# Substitutions in a helical minibinder against an Acidobacteriota FecR domain protein

The starting design is a 71-residue minibinder that lays two helices against a FecR protein domain-containing protein from an Acidobacteriota bacterium. All structures and binding effects here come from computed models of the interface, not from measurements.

Target sequence: MTAAADQSNFPTMIIPRGTEIRVNQHGQLSIKTPGNLVIQNSGLYSELESTNGSIRIEENVTVEAVSIRAAQACFIQGTVTAWKVRARRIALEDRAKAFIMLQESESLELSKTARLVGNFANEKELFLMMGKFTAQLKELPGSVDMSSPTPLAEGTRSGPHSISAPPRDEGAEHLRTAQMLLEREVSRTDLAPAETEALREVLYALRERNLPRIANVYRDAFSEVKTPSDALREAQDHLDRYFRR

Starting binder: SSNKMKFNSKEEYLLGVNEMFEIARELYEKMKKEGRLSKKVKEKFIEFFETLLEKFREKEEEIRKLLKELQ

Modelled complex:
């Protein structure tokens, strides 16, 4: 089937199974999907992730993001400002402009007309980038009690629609509780260095909500702990319940 | 279809701040290892981590440790 057969001029959106889409109070969109992503709209993003495929930022699109991660490739035609970009292959195409604090790739390809700021070749670039990201941080509100039931929240929130305190998602609760328990456990002084490092790997993956990474590593990491506390067993139980679904 | 709303604004907010902190810490450690922390660059990291500490109380101990290192 080809797109040329569609006479209605209404594009079709396909949301692959396992796709998660979230919008926070600042209007920052997060998309995590096993599928490929093509970003055609300028905007504020938090996390853009293709766990199995590629991400393309099209021409004349301006993206601001915290994290952009693709298992295969990240193609940039437009303008990107990102705290981190990770992909096996990062390609800046004609007239692309990128401001990237951290980039990780096996291959970085730059078109002749592309501009990358963030390789930090000199102090001026780093000064500019740190100033830019500090300014972004200053624009964020401080810690806010999202459970506050103010009527004005419906009319005064900027950016995306805010869904106040919805019914709890059991899966999200499992991940959050496991993370909270691990945050406490990795600071304990009675763990061997190897045990602490194993748990930190799980904790970092939980902080990123990197589900494939968590699933691959958490059981081995927890088994490294010779005398697991009740809190650690509880954390493992939450992850076991989440990933057995 | 089970397209449930999975929005937890406080949780996503805190996760975003943690990610920003960890990315900046990674950059700092890279620059430190490479010997590229001039006085002006250190001042920018100090401003960033002080801003983070003022806005968010999460990671307070780790941020204060980094600030001591930068002093």
């Amino acid at each position: 089937m080809t797109a040329a057969a569609d006479q209605s001029n209404f594009p079709t959106m396909i949301i692959p199974r396992g796709t998660e889409i979230r919008v926070n109070q600042h209007g920052q969109l997060s998309i995590k999907t096993p599928g490929n992503l093509v970003i055609q709209n300028s905007g504020l993003y938090s996390e853009l992730e293709s766990t199995n495929g590629s991400i393309r930022i099209e021409e004349n699109v301006t993206v601001e993001a915290v994290s952009i991660r693709a298992a295969q490739a990240c193609f940039i035609q437009g303008t990107v400002t990102a705290w981190k970009v990770r992909a096996r292959r990062i390609a800046l195409e004609d007239r692309a402009k990128a401001f990237i604090m951290l980039q990780e790739s096996e291959s970085l390809e730059l078109s002749k007309t592309a501009r990358l700021v963030g390789n930090f070749a000199n102090e001026k670039e780093l000064f500019l980038m740190m100033g830019k990201f500090t300014a972004q941080l200053k624009e964020l509100p401080g810690s806010v009690d999202m459970s506050s039931p103010t009527p004005l929240a419906e009319g005064t929130r900027s950016g995306p629609h805010s869904i106040s305190a919805p019914p709890r998602d059991e899966g999200a609760e499992h991940l959050r509780t496991a993370q909270m328990l691990l945050e406490r456990e990795v600071s304990r002084t009675d763990l061997a260095p190897a045990e602490t490092e194993a748990l930190r790997e799980v904790l970092y993956a939980l902080r990123e909500r990197n589900l494939p990474r968590i699933a691959n590593v958490y059981r081995d990491a927890f088994s490294e702990v010779k005398t697991p506390s009740d809190a650690l067993r509880e954390a493992q139980d939450h992850l076991d319940r989440y990933f057995r679904r | 279809s089970s397209n449930k709303m999975k929005f937890n604004s406080k949780e996503e907010y805190l996760l975003g701040v943690n990610e920003m902190f960890e990315i900046a810490r990674e950059l700092y450690e890279k620059m430190k290892k490479e010997g590229r922390l001039s006085k002006k660059v250190k001042e920018k990291f100090i401003e960033f981590f002080e801003t983070l500490l003022e806005k968010f109380r999460e990671k307070e101990e780790e941020i204060r440790k980094l600030l001591k290192e930068l002093q």

On the binder's first helix, M20, I23 and L27 cover a hydrophobic surface that includes target V66, W83, M101 and L102, while binder E12 and E26 form salt bridges with target R22 and K84. The second helix runs along the target's helical stretch from E123 to K138. Each variant is made from the parent sequence, meaning the best design up to that point, and is compared with it.

## F48E

In comparison to the parent sequence, the binder carrying F48E shows a large loss of predicted affinity. F48 sits on the second helix, with its ring against target W83, M130, T134 and L137. With glutamate there, the binder cannot be placed reliably on the target. The likely reason is the cost of stripping water from a carboxylate among mostly nonpolar neighbours. The starting design remains the parent.

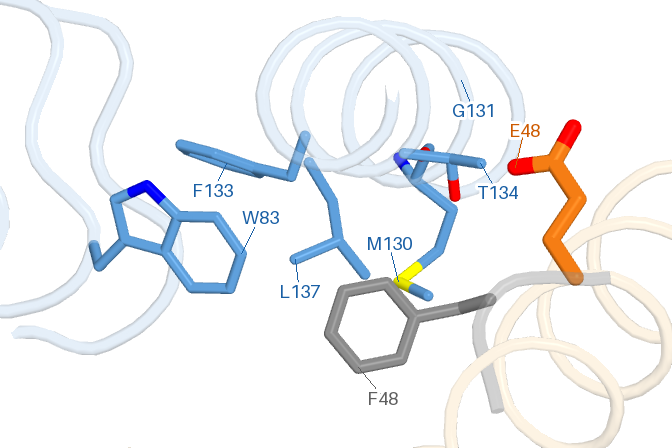
F48E laid onto the parent's pose near target W83, M130, T134 and L137, with the old side chain gray, the new one orange and target residues blue. Throughout, dashed lines are the polar contacts of just the one model drawn; the description keeps to bonds found in a majority of the models.

## F48M

The F48M variant is predicted to bind more strongly than the parent sequence. Methionine keeps the contacts with target W83 and M130 and trades T134 and L137 for M101. The binder shifts, bringing its M20 against target L137, although binder Y13, K55 and F56 lose their contacts with target H26, S143 and G142, respectively.

A flexible side chain may settle into this patch better than a rigid ring, while keeping the hydrophobic character that glutamate lacks. F48M is carried forward.

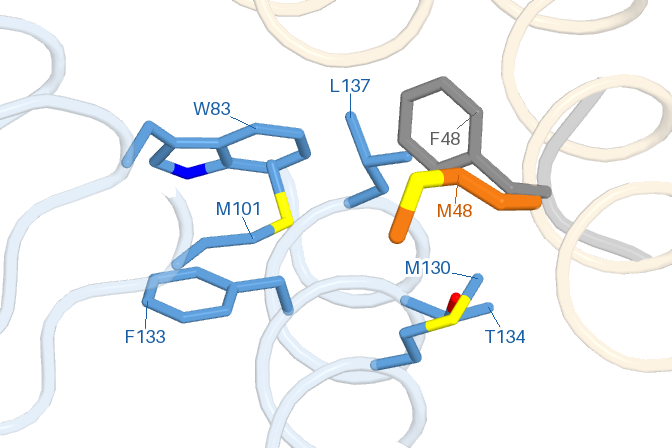
F48M, with the old binder laid onto the new pose, among target W83, M101, M130 and F133.

## E58Q

For predicted binding, E58Q is roughly neutral. This position lies in the loop after the second helix, and neither the acid nor the amide makes a lasting contact with the target, which probably explains why the charge matters little. The pose moves and binder R36 gains packing against target F120, without a clear benefit. The parent keeps E58.

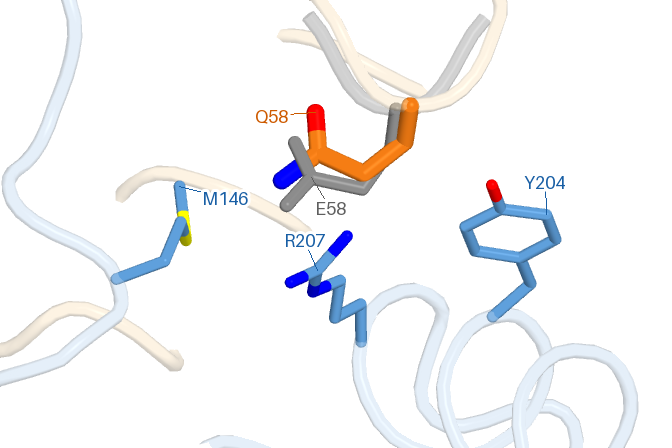
E58Q, with the old binder laid onto the new pose and target M146, Y204 and R207 drawn.

## A24K

With A24K, the binder is expected to bind much less tightly. A24, on the first helix, only grazes target W83 and M101, and the lysine variant has no dependable bound arrangement. A light contact does not imply spare room: alanine's methyl group faces a hydrophobic surface, where a long, charged side chain probably fits poorly. Alanine stays.

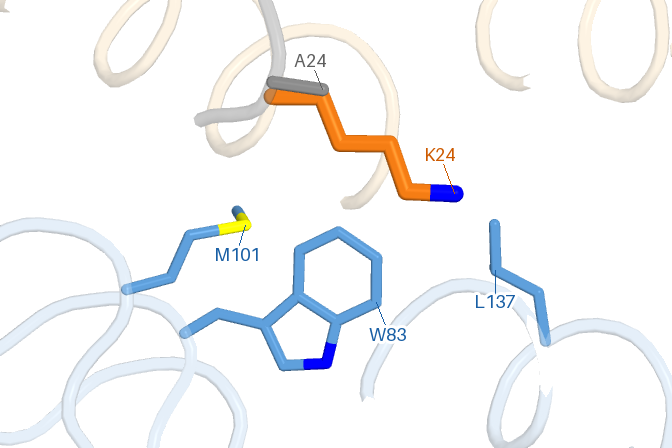
A24K laid onto the parent's pose beside target W83, M101 and L137.

## T51M

Relative to the parent sequence, the binder carrying T51M shows a steep drop in computed affinity. T51 rests against target L137 and K138 from the second helix, and methionine leaves the binder's placement uncertain. The longer side chain may crowd the closely apposed helices, though there are no new contacts to confirm this. Threonine is retained.

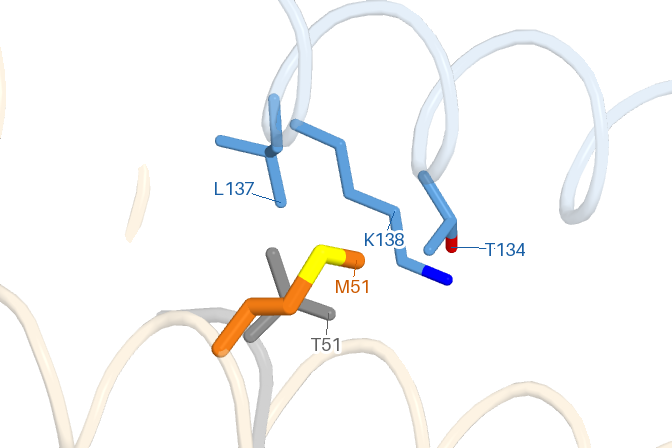
T51M laid onto the parent's pose next to target T134, L137 and K138.

## K55V

The K55V variant is modelled as binding far more weakly than the parent sequence. K55, at the end of the second helix, lies against target K138, whereas the valine variant yields no trustworthy complex. Valine is short, branched and nonpolar, so it may lack the reach or the polar tip that this position needs. The substitution is dropped.

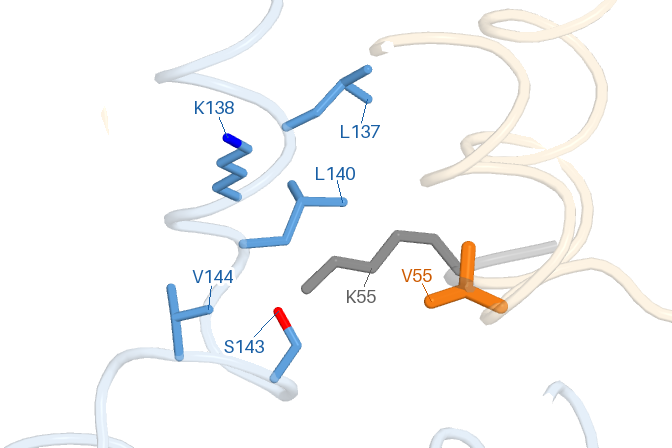
K55V laid onto the parent's pose near target K138, L140 and S143.

## E12A

For predicted binding, E12A is strongly detrimental. In this parent, E12 on the first helix just brushes target N24, yet with alanine the binder finds no convincing pose. That slight contact does not explain the size of the loss. Its salt bridge to target R22 in the starting design suggests that negative charge could matter in this area. E12 is kept.

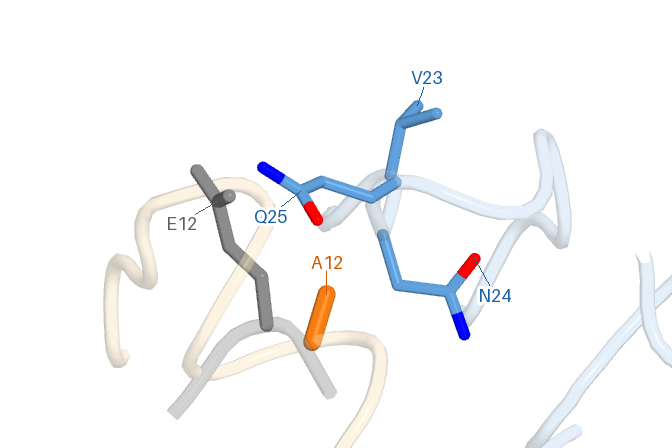
E12A laid onto the parent's pose alongside target V23, N24 and Q25.

## M20K

With M20K, the binder is expected to bind less tightly. M20 reaches from the first helix to target V66, W83 and L137. In a shifted pose, lysine still meets V66 and W83 but loses L137. Its hydrocarbon stem apparently replaces part of methionine's packing, while its charged end is probably ill suited to these surroundings. Methionine remains in the parent.

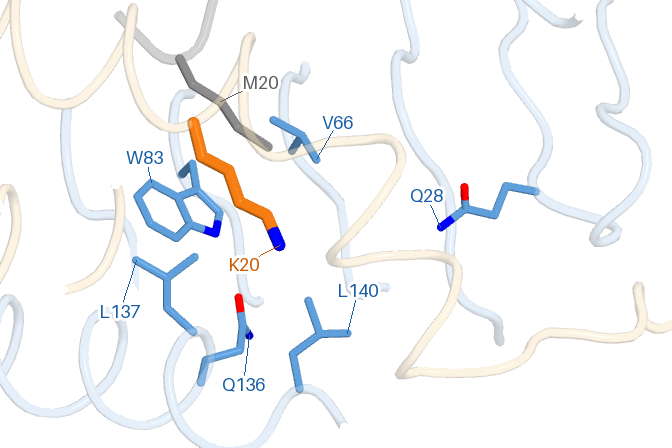
M20K with target V66, W83, L137 and L140.

## L15E

Compared with the parent sequence, the binder carrying L15E shows a gain in predicted affinity. L15, on the first helix, has no consistent target partner in the parent. Glutamate makes marginal contact with target R22, and the pose adjusts. Attraction to the arginine is a plausible cause, since opposite charges can interact without close packing, but the contact is thin evidence. L15E joins F48M in the parent.

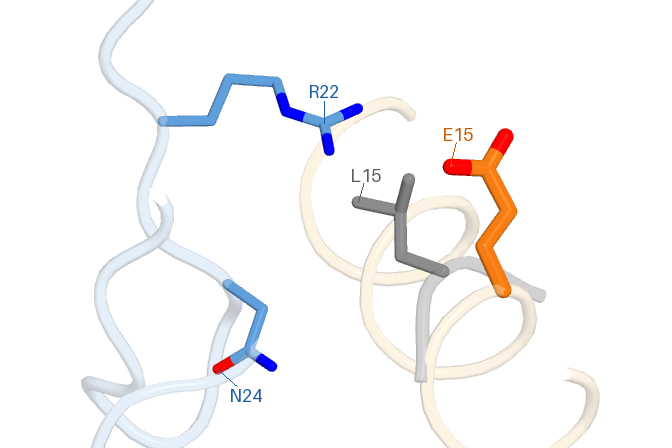
L15E with target R22 and N24.

## K55L

The K55L variant is predicted to bind far more weakly than the parent sequence. In the current parent, binder K55 packs against target K138 and L140 and hydrogen-bonds to their backbone. With leucine, no reliable docking emerges.

Leucine is longer than valine and better suited to a helix, yet both fare badly. This points to what both lack, an amino group at the end of a long chain that can donate hydrogen bonds. Lysine stays.

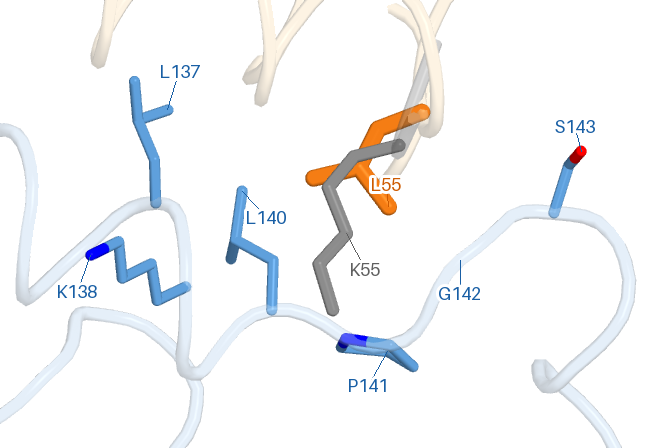
K55L laid onto the parent's pose near target K138, L140, P141 and G142.

## G16Y

For predicted binding, G16Y is beneficial. Glycine at this first-helix position makes no persistent contact, while tyrosine reaches target V66 and L140. As the pose shifts, binder K6 meets target Q25 and binder F7 meets target P141. Binder Y13 moves its hydrogen bond from the backbone of target P141 to that of G142, and binder L27 loses contact with target N119.

The ring probably covers hydrophobic surface that glycine leaves open, and replacing glycine may also steady the helix. The parent becomes F48M+L15E+G16Y.

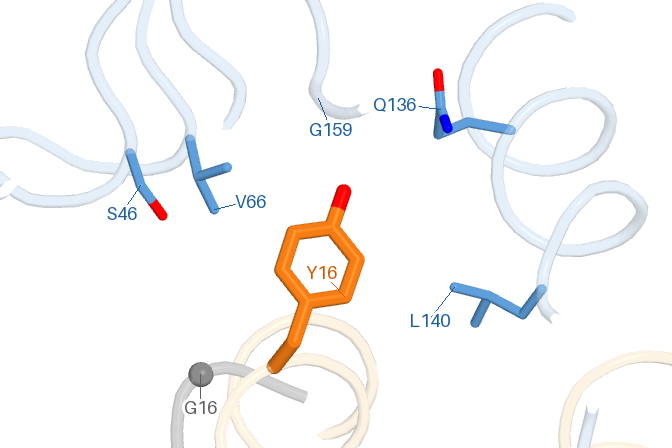
G16Y with target S46, V66, Q136 and L140.

## R57P

With R57P, the binder is expected to bind about as tightly as before. Arginine, in the loop beyond the second helix, skims target S143, and proline sits more closely against it. A loop can often accommodate proline's restricted backbone, but the added packing brings no evident advantage. The parent keeps R57.

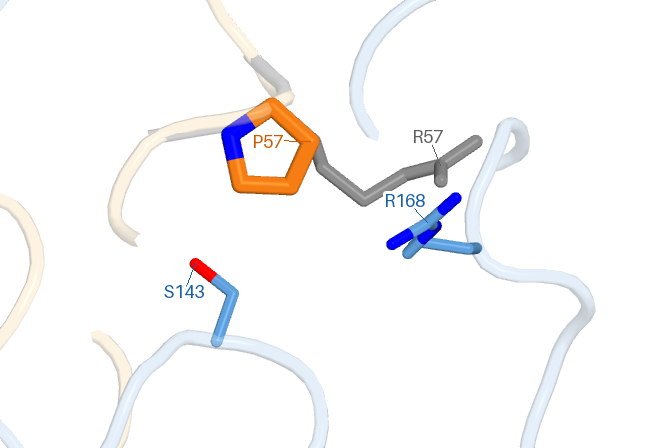
R57P, with the old binder laid onto the new pose and target S143 and R168 drawn.

## Y16S

Against the parent sequence, the binder carrying Y16S shows a loss of computed affinity. Serine gives up tyrosine's packing with target V66 and L140 and finds no stable replacement. The pose changes, separating binder K6 from target Q25 and binder Y13 from target G142.

Both serine and glycine rank below tyrosine, which suggests that position 16 needs enough bulk to reach the target. Tyrosine is retained.

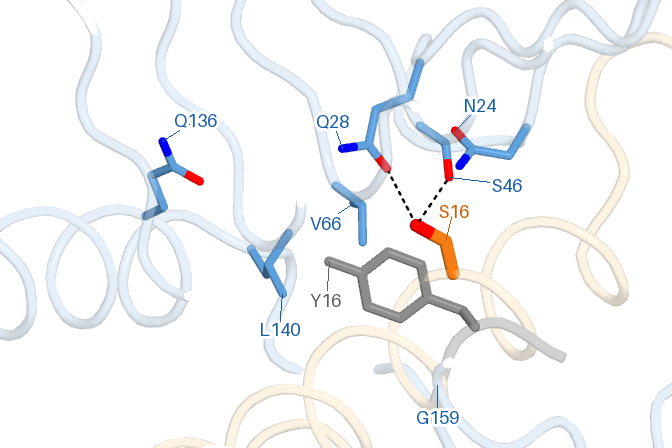
Y16S with target S46, V66, Q136 and L140.

## E19K

The E19K variant is predicted to bind about as strongly as the parent sequence. On the first helix, E19 forms a salt bridge with target R69 but lies near the like charge of target E47. Lysine packs against E47 and forms a salt bridge with it, but lies near target R22. Binder M48 also loses contact with target F133.

On this mixed-charge surface, either sign meets both attraction and repulsion, so the effects plausibly balance. E19 stays.

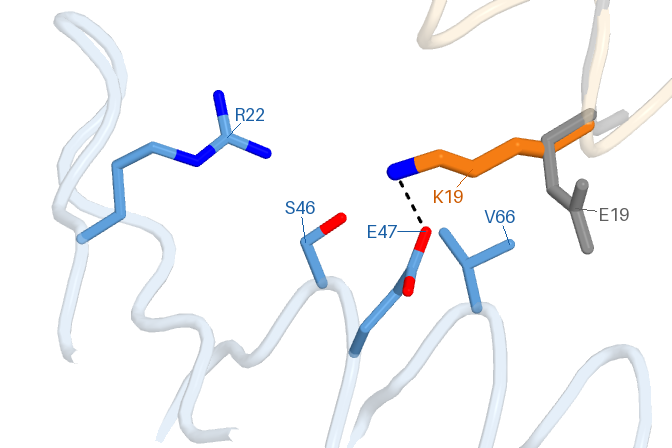
E19K, with the old binder laid onto the new pose, near target R22, S46, E47 and V66.

## N3D

For predicted binding, N3D is essentially neutral. In the binder's N-terminal loop, asparagine and aspartate both make only glancing contact with target E139. The added charge is probably exposed enough to water that the nearby acid matters little. N3D is not carried forward.

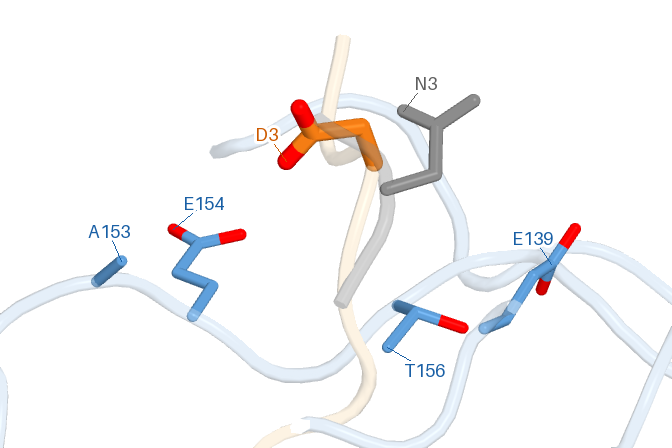
N3D with target E139, A153, E154 and T156.

## F48M+L15E+G16Y

The best design in the series is F48M+L15E+G16Y. It ranks far above the starting design in predicted binding, and its interface is modelled with confidence. In this complex, binder E15 forms a salt bridge with target R22, binder Y16 covers target V66 and L140, and binder M48 lies against target M130 and F133.

Final binder: SSNKMKFNSKEEYLEYVNEMFEIARELYEKMKKEGRLSKKVKEKFIEMFETLLEKFREKEEEIRKLLKELQ

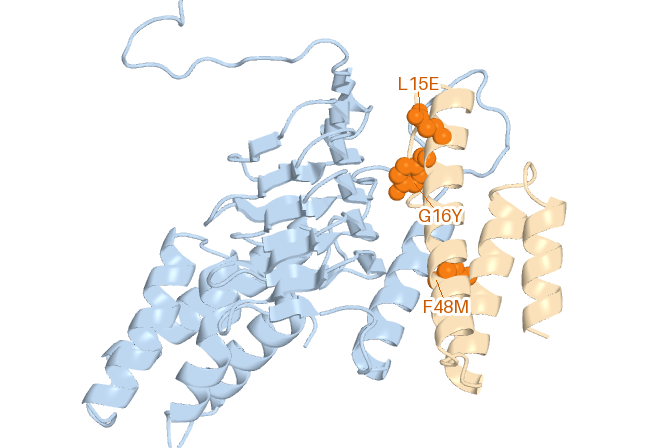
The whole final complex, with the target pale blue, the binder pale orange and the side chains of F48M+L15E+G16Y as orange spheres.

## What this target wants from a binder

The predictions favor a hydrophobic centre fitted to target V66, W83, M130, F133, L137 and L140. On the binder, that means methionine at 20 and 48 and a large side chain such as tyrosine at 16. Extra bulk does not help everywhere, since alanine is preferred to lysine at 24 and threonine to methionine at 51.

Around that centre, the models favor glutamate at binder positions 12 and 15, near target N24 and R22, and lysine at 55, where it can hydrogen-bond to the target backbone. Binder positions 3, 19, 57 and 58 tolerate the substitutions tried. The changes to avoid, on these predictions, are putting charge into the nonpolar face at 20, 24 or 48, shrinking 16, lengthening 51, and replacing E12 or K55 with a nonpolar residue.